# A nanobody on the helical face of an acyl carrier protein

The nanobody covers a largely helical surface of an acyl carrier protein from Cyanophyceae, where acidic side chains border a hydrophobic patch and a flat, glycine-bearing stretch of helix.

Target: MAKENIQVGANASDTESTSKTPTEVQQWLKNYVAELMEVAPETIDIGIPFDRYGLDSSAAIGLTGDLEDWLGIELDPTLLYDYPTIKALTQYLTTTVIAK

Starting nanobody: QVQLQESGGGLVQAGGSLRLSCAASGGISGFYSLAWFRQAPGKAREFAAGIRVITGKTDYEDSVKGRFTISRDNAKNTMYLQMNSLKPEDTAVYYCAATSNVYSRHFGREEDYEYWGKGTQVTVSS

Predicted structure:
Amino acid sequence: MAKENIQVGANASDTESTSKTPTEVQQWLKNYVAELMEVAPETIDIGIPFDRYGLDSSAAIGLTGDLEDWLGIELDPTLLYDYPTIKALTQYLTTTVIAK
Amino acid sequence: QVQLQESGGGLVQAGGSLRLSCAASGGISGFYSLAWFRQAPGKAREFAAGIRVITGKTDYEDSVKGRFTISRDNAKNTMYLQMNSLKPEDTAVYYCAATSNVYSRHFGREEDYEYWGKGTQVTVSS
């Protein structure tokens, strides 16, 4: 997949809806981490903690902010601390935050 | 130690195009946002276009929307501004800017940008 300034998680479908499915959320997070680590998204294991991928606190804050923009929902700044894997974060977002 | 260097400015006739480049000496992958600002003679410097490095999300000042396209190439450590359908009112010094401040959510807040290029002159003749 060619890397461009076209959005990781702000694909064309985002302009039609603020509602996201678990699959969409999980894929967005995989793409984000992959872009940050400069690897292919398929190499990302959703069960590995973000800090094991080398995400420092600055990157975690940036991820949270970009996630807010994509979802259109305000998020707690401690989000990645409380839900430290793509799997855990996806479950939280899709069952608790987005479903509201 | 981070230095930003613009290139691609010059003189062009109205209706023409230019592509500006901004090379970052330490790369762009460490920044949260990149932007282009411009300063016309006798005016305050104003936001033109911005991009989030990781997601590629963009925003544009209304007067350039549809004519200007910001992009970045992380592998080449370079940000670009493609300027099409240029008008005399686009005449300005164009500055590239970068911030690592992850709390900076609005692209157009000049005070949030930590690193600035020296600027490149764009002159659009009628």
């Amino acid at each position: 997949m060619a890397k461009e300034n076209i959005q990781v998680g702000a694909n064309a479908s985002d302009t039609e809806s603020t509602s996201k499915t678990p699959t969409e959320v999980q894929q967005w997070l995989k793409n984000y981490v992959a872009e940050l680590m400069e690897v292919a998204p398929e190499t990302i294991d959703i069960g590995i903690p973000f800090d094991r991928y080398g995400l420092d606190s600055s990157a975690a804050i940036g991820l949270t902010g970009d996630l807010e923009d994509w979802l259109g929902i305000e998020l707690d700044p401690t989000l990645l601390y409380d839900y430290p894997t793509i799997k855990a974060l996806t479950q939280y977002l899709t069952t608790t935050v987005i479903a509201k | 130690q981070v230095q930003l260097q613009e290139s691609g400015g010059g003189l062009v006739q109205a209706g023409g195009s230019l592509r500006l480049s901004c090379a970052a000496s330490g790369g762009i992958s460490g920044f949260y946002s990149l932007a282009w600002f411009r300063q016309a003679p006798g005016k305050a410097r104003e936001f033109a276009a911005g991009i989030r490095v990781i997601t590629g999300k963009t925003d544009y000042e209304d007067s350039v929307k549809g004519r200007f396209t910001i992009s970045r190439d992380n592998a080449k450590n370079t940000m670009y501004l493609q300027m099409n359908s240029l008008k005399p009112e686009d005449t300005a010094v164009y500055y590239c800017a970068a911030t690592s401040n992850v709390y900076s959510r609005h692209f157009g807040r000049e005070e949030d940008y930590e690193y600035w290029g020296k600027g490149t002159q764009v002159t659009v003749s009628s």

Residues are numbered sequentially along each chain, not by an antibody scheme. Nothing here is measured in the lab: every structure and every outcome is a computed prediction.

At the start, the binder's Tyr32 (CDR1) lies against target Gly62 and Asp66. From CDR2, Ile54 and Thr55 meet the target's own Tyr32, while Arg52 and Lys57 pair with carboxylates. CDR3 places Val102, Tyr103 and Arg105 along the helix from target Ser58 to Glu68, and framework Asn74 hydrogen-bonds to target Glu35. All substitutions are in the binder.

## 1. I51Q+T55F

Relative to the starting design, I51Q+T55F makes the predicted interaction much weaker. In CDR2, Ile51 has no steady target contact, while Thr55 rests against target Tyr32 and Asp66. The mutant has no reliable pose. Phenylalanine may be too bulky, or glutamine may unsettle the loop's base; the pair cannot separate these explanations.

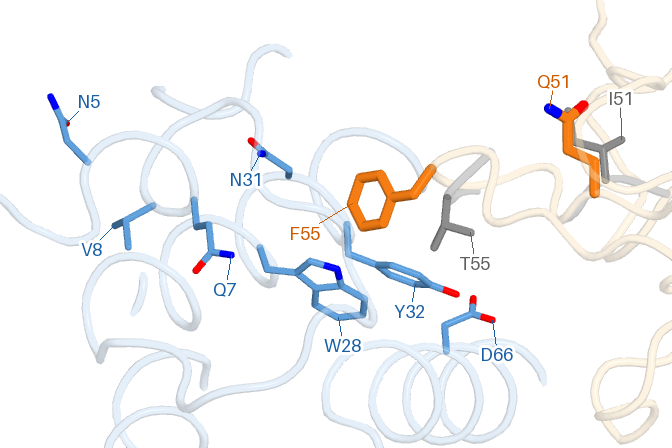
T55F and I51Q near target Tyr32 and Asp66, with old side chains gray, new ones orange and target residues blue. Dashes in these pictures mark polar contacts in a single prediction; the description keeps to bonds found in a majority of the models.

## 2. G56L+V102H

G56L+V102H is predicted to weaken binding greatly. Gly56 in CDR2 makes no lasting contact, but Val102 fits against target Ser58, Ile61 and Gly62. The mutant cannot be placed with confidence. A larger, polar histidine could suit that flat spot poorly, though losing glycine's backbone freedom could also matter.

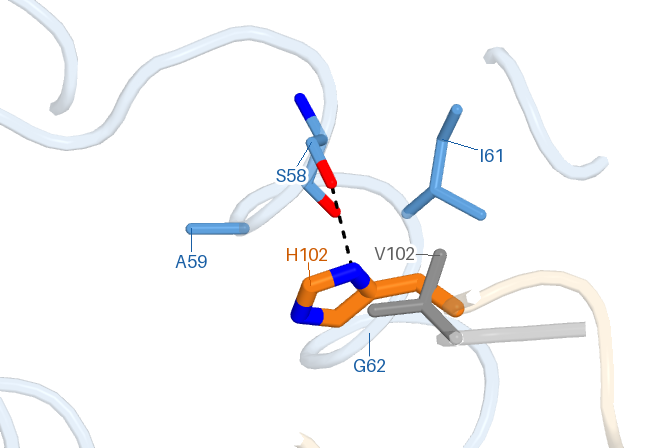
V102H beside target Ser58, Ile61 and Gly62.

## 3. T55K+V102Q

For T55K+V102Q, computed affinity declines steeply from the running best. Compact residues, one against target Tyr32 and Asp66 and the other against Ser58, Ile61 and Gly62, give way to long polar ones, and no dependable pose emerges. Either might crowd its site.

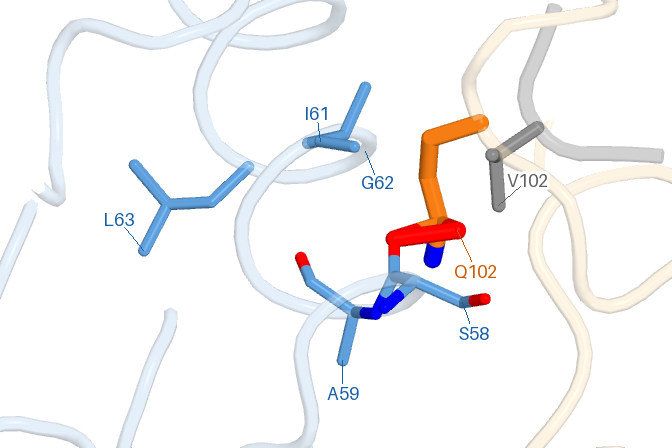
V102Q with target Ser58, Ile61, Gly62 and Leu63.

## 4. Y32L+G56E

The predicted outcome of Y32L+G56E is a large loss of affinity. The binder's Tyr32 lies over target Gly62 and hydrogen-bonds to Asp66, a bond leucine's side chain cannot make. Glutamate replaces the non-contacting Gly56, adding negative charge near an acidic surface. Both are plausible reasons why the pose becomes uncertain.

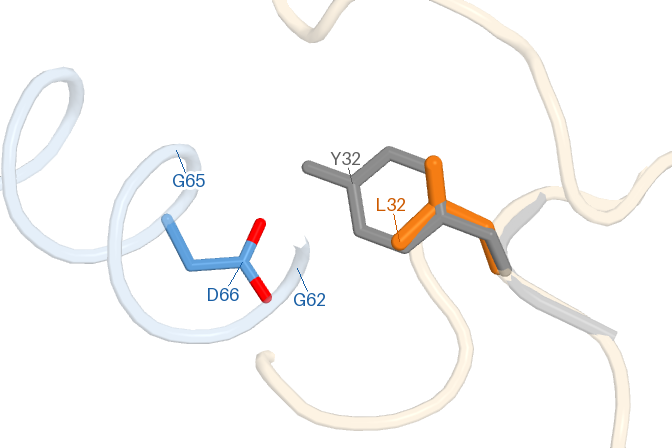
Y32L laid onto the earlier pose, near target Gly62, Gly65 and Asp66.

## 5. H106D

H106D is expected to strengthen the complex. Neither histidine nor aspartate at this CDR3 position touches the target steadily, so the contacts do not explain the gain. An effect on the loop's conformation is conceivable. Asp106 is carried forward in the new running best.

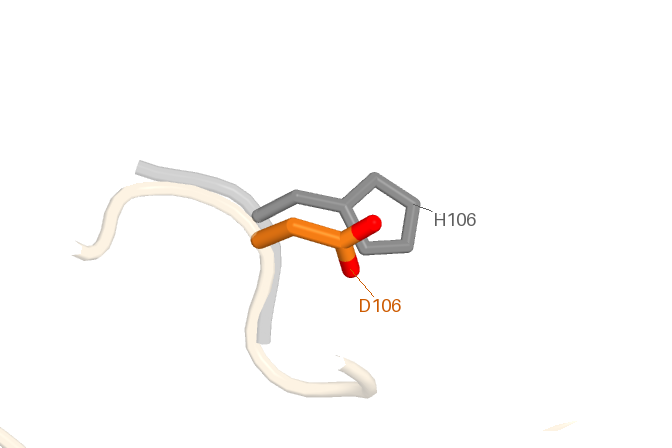
H106D, with no target residue close enough to be drawn.

## 6. V102I+R105N

Against the running best, V102I+R105N makes the modelled interaction far weaker. In that design, Val102 sits on target Ile61 and Gly62, and Arg105 lies across Gly65. Isoleucine adds only a carbon, whereas asparagine gives up both reach and positive charge. The mutant has no trustworthy pose, and the blame cannot be divided.

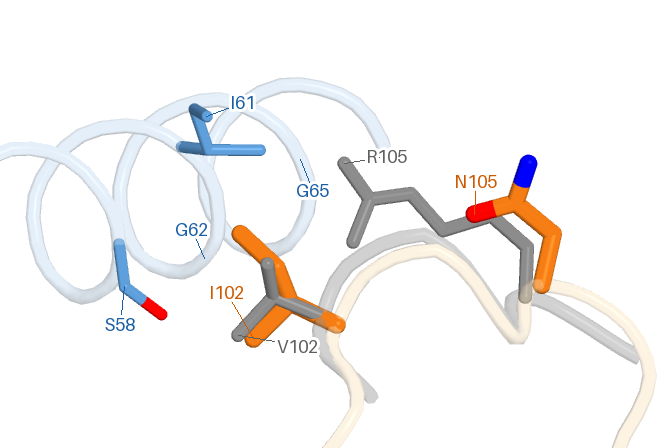
V102I and R105N laid onto the earlier pose, along target Ser58, Ile61, Gly62 and Gly65.

## 7. T55A

T55A strengthens predicted binding. Alanine keeps threonine's packing against target Tyr32 and Asp66, so a methyl group appears sufficient. A snug site would fit both this result and the losses in mutants carrying phenylalanine or lysine here, although those had second substitutions. Ala55 joins Asp106 in the running best.

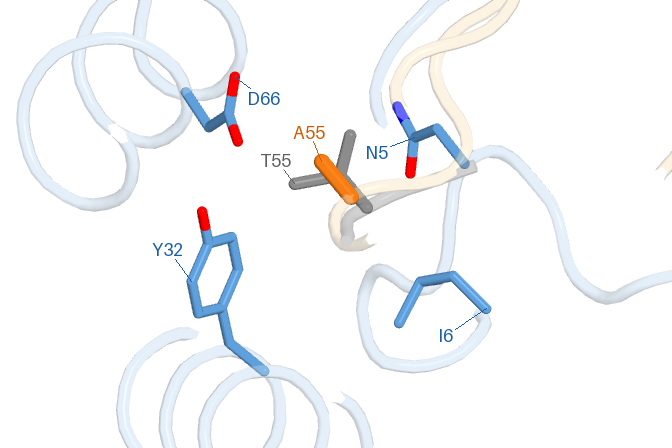
T55A near target Tyr32 and Asp66, with the old binder laid onto the new pose.

## 8. I54Y

With I54Y, computed affinity falls far below the running best. Ile54 nestles among target Tyr32, Leu36 and Glu35, whose side chain has a short aliphatic stem. With tyrosine there is no reliable pose. This patch probably accommodates a branched aliphatic group better than a long, rigid ring with a polar tip.

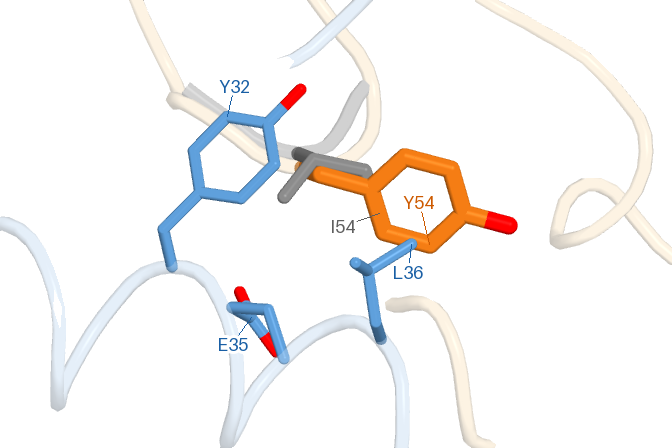
I54Y against target Tyr32, Glu35 and Leu36.

## 9. G56F+V102L

For G56F+V102L, the prediction is a severe loss of affinity. Leucine preserves the hydrophobic character of Val102, which contacts target Ile61 and Gly62, but moves the branch point outward. Phenylalanine adds a ring at a glycine with no steady contact. The mutant finds no convincing pose, and either change could be responsible.

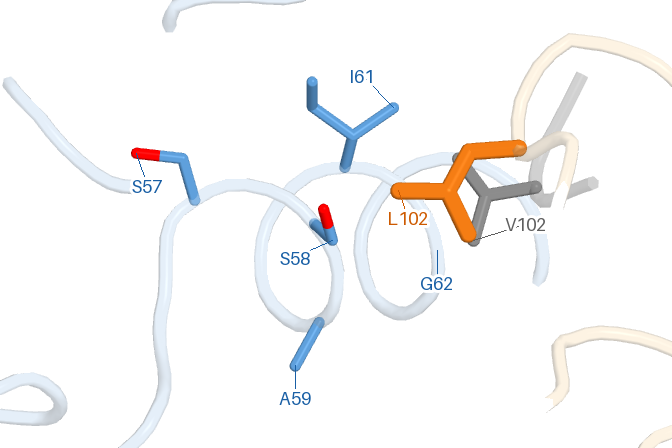
V102L near target Ser58, Ala59, Ile61 and Gly62.

## 10. R52A

R52A is expected to weaken the complex greatly. Arg52 forms a salt bridge to target Asp66, and alanine has neither the charge nor the length to replace it. This substitution alone leaves the pose uncertain, suggesting that the arginine anchors CDR2 on the acidic helix.

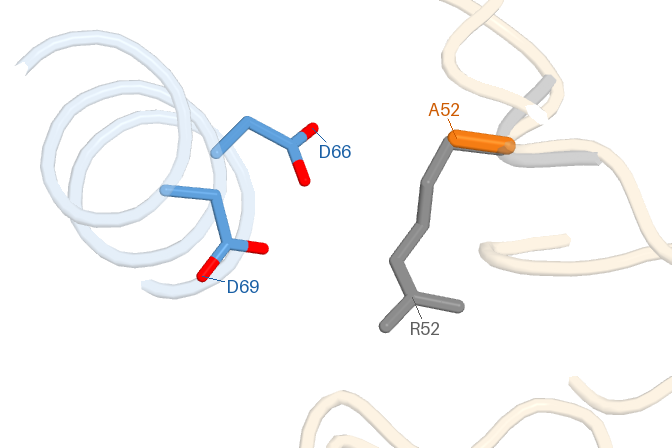
R52A laid onto the earlier pose, opposite target Asp66 and Asp69.

## 11. R52M+Y103I

Compared with the running best, R52M+Y103I gives a much weaker predicted interaction. Methionine retains much of arginine's length but cannot pair with target Asp66, while isoleucine replaces the ring that touches target Ile61. No reliable pose results. Given R52A, the missing salt bridge may be explanation enough, so we learn little about Ile103.

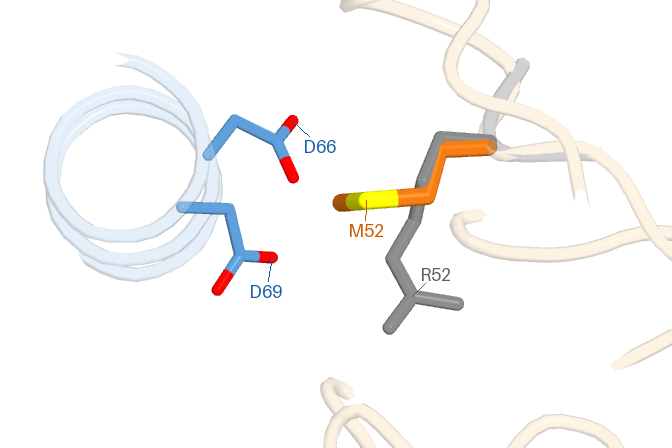
R52M laid onto the earlier pose, near target Asp66 and Asp69.

## 12. R52N+G56A

R52N+G56A sharply weakens modelled binding. Asparagine can donate hydrogen bonds, but it is short and neutral, a poor substitute for arginine opposite target Asp66. The mutant cannot be confidently placed. That agrees with the other changes at position 52, although alanine at the non-contacting Gly56 may contribute.

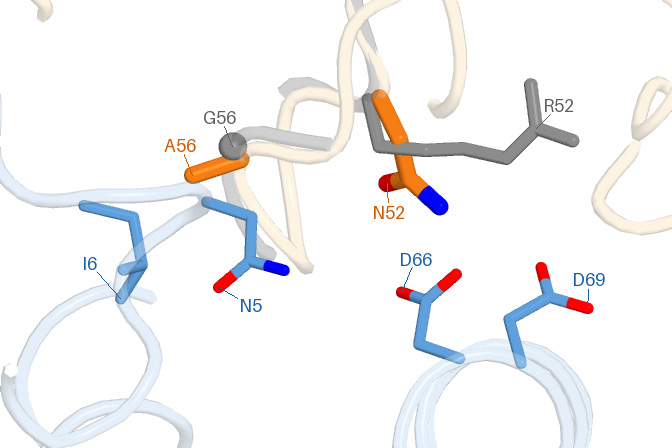
R52N and G56A laid onto the earlier pose, with target Asn5, Ile6, Asp66 and Asp69.

## 13. Y32F

Y32F brings a large decline in computed affinity. Phenylalanine keeps the ring that lies against target Gly62 and Asp66, removing only the hydroxyl, yet the pose is no longer dependable. The hydrogen bond to Asp66 therefore seems important, which also fits the earlier mutant with leucine here.

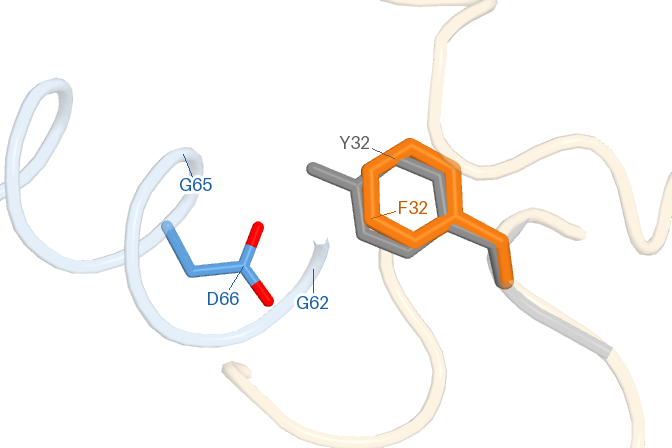
Y32F laid onto the earlier pose, beside target Gly62, Gly65 and Asp66.

## 14. V102Y

The predicted result of V102Y is a large loss of affinity. Here there is a pose to inspect: valine contacts target Ile61 and Gly62, whereas tyrosine touches Ser58 and Gly62. The ring gives up the hydrophobic partner, perhaps because it is too large to sit where valine does.

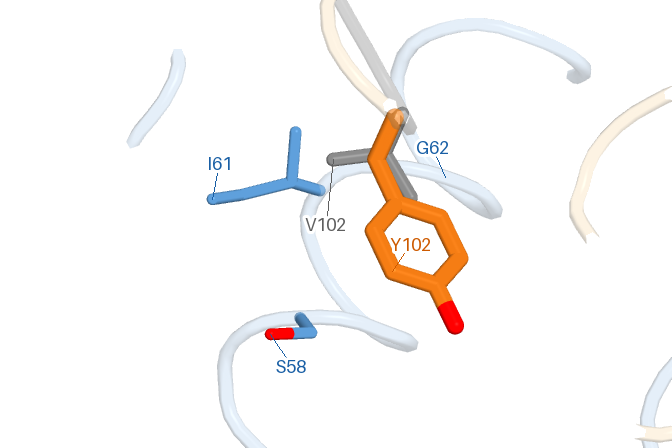
V102Y over target Ser58, Ile61 and Gly62.

## 15. S29R

S29R is expected to weaken the complex. Ser29 in CDR1 hydrogen-bonds to Glu38 in a target loop. Arginine packs against Glu38, forms salt bridges to it and Glu35, and hydrogen-bonds to the Glu35 backbone; binder Asn74 also gains packing on Glu35. These attractive contacts do not explain the decline. The pose shifts, however, possibly at some cost to the overall fit.

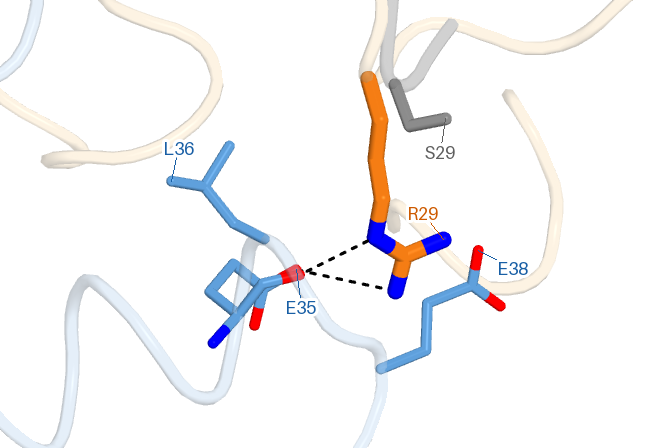
S29R near target Glu35, Leu36 and Glu38.

## 16. K57L+Y103R

Relative to the running best, K57L+Y103R makes the predicted interaction stronger. Lys57 packs and pairs with target Asp69; leucine instead lies against Asp66 and Trp70, whose indole suits a hydrophobic neighbour. Arg103 keeps tyrosine's contact with target Ile61.

The pose shifts, and binder Arg52 now packs on Asp66 and also pairs with Asp69, while Val102 regains Ser58. The leucine may leave Asp69 free for Arg52, but neither substitution is tested alone. Both are carried forward.

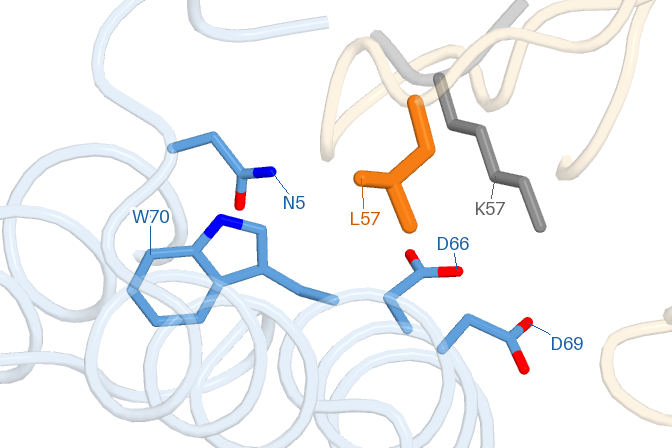
K57L among target Asp66, Asp69 and Trp70.

## 17. V102Y+R105S

V102Y+R105S greatly weakens predicted binding. In the running best, Arg105 lies along target Gly65 and Glu68, hydrogen-bonds to the Gly65 backbone and forms salt bridges to Glu68 and Asp69. Serine merely grazes Asp69. As the pose shifts, Tyr102 touches target Ser58 and Ala59, losing valine's contacts with Ile61 and Gly62. Both changes probably hurt.

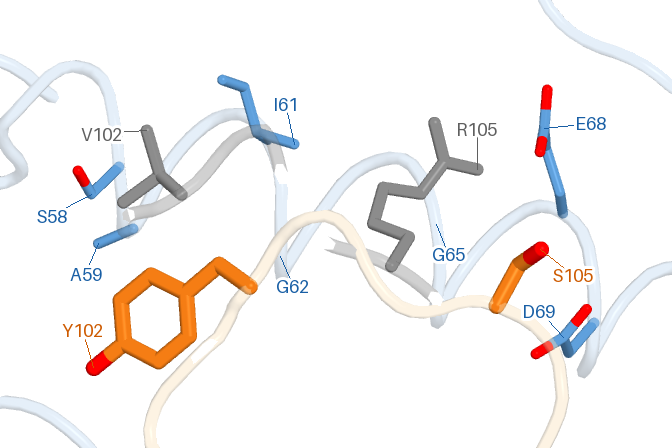
V102Y and R105S along the target helix from Ser58 to Asp69.

## 18. R105Y

For R105Y, computed affinity drops far below the running best. Tyrosine has bulk but no positive charge for target Glu68 and Asp69, and the mutant has no reliable pose. With the asparagine and serine mutants, this suggests that the site needs a long cationic side chain.

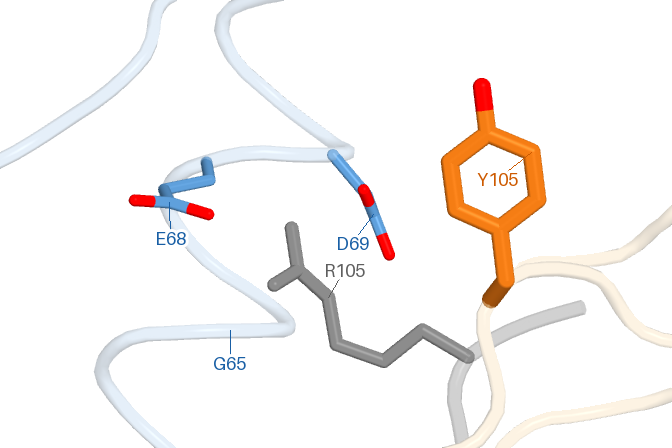
R105Y laid onto the earlier pose, near target Gly65, Glu68 and Asp69.

## 19. V102Y

In the design that now carries Leu57 and Arg103, V102Y is predicted to lose affinity. Tyrosine again touches target Ser58 and Gly62 but misses Ile61. The decline is milder than in mutant 14, and milder than with R105S added, which supports a separate contribution from Arg105. Val102 stays.

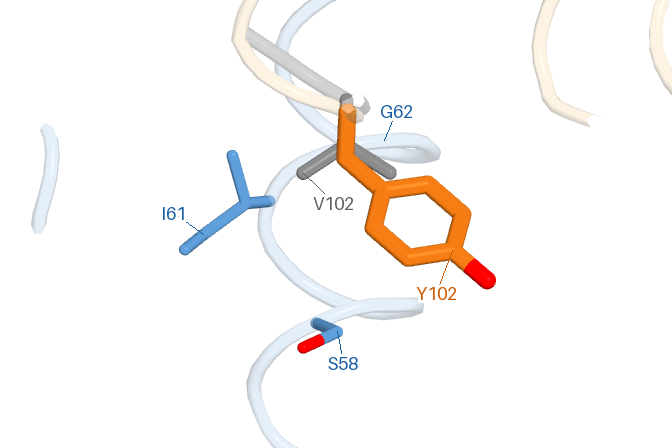
V102Y beside target Ser58, Ile61 and Gly62.

## The best design and what the target wants

The best design is mutant 16, carrying T55A+K57L+Y103R+H106D. Its interface is modelled with confidence, and its predicted binding is far better than that of the start.

Final nanobody: QVQLQESGGGLVQAGGSLRLSCAASGGISGFYSLAWFRQAPGKAREFAAGIRVIAGLTDYEDSVKGRFTISRDNAKNTMYLQMNSLKPEDTAVYYCAATSNVRSRDFGREEDYEYWGKGTQVTVSS

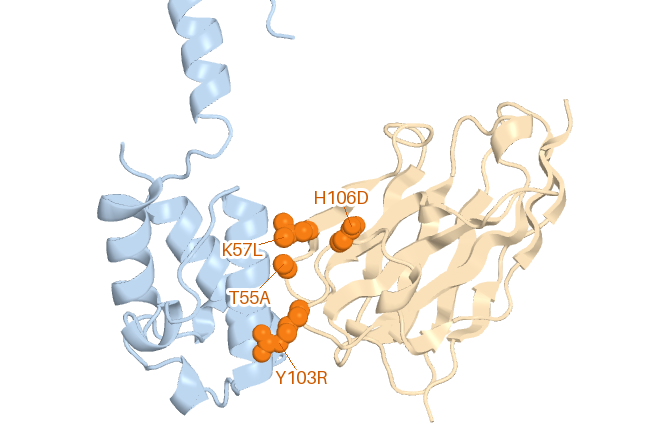
The final complex, with the target pale blue, the binder pale orange and side chains that differ from the start as orange spheres.

The predictions favor specific polar partners for the target's acidic helix: binder Tyr32 with its hydroxyl on Asp66, Arg52 reaching Asp66 and Asp69, and Arg105 lying over Gly65 to meet Glu68 and Asp69.

Around these, they favor modestly sized nonpolar side chains: Ile54 on the target's Tyr32 and Leu36, Ala55 between its Tyr32 and Asp66, and Val102 on Ile61 and Gly62. Leu57 beside target Trp70 is favored as a pair with Arg103, and Asp106 helps for reasons the contacts do not reveal.

They argue against removing the Tyr32 hydroxyl, neutralizing Arg52 or Arg105, and putting tyrosine at 54 or 102. Every mutant that enlarges Val102 or replaces Gly56 fares worse, though Gly56 is never changed alone. Nor is extra positive charge automatically useful on this acidic target: Arg29 makes new salt bridges and still lowers predicted affinity.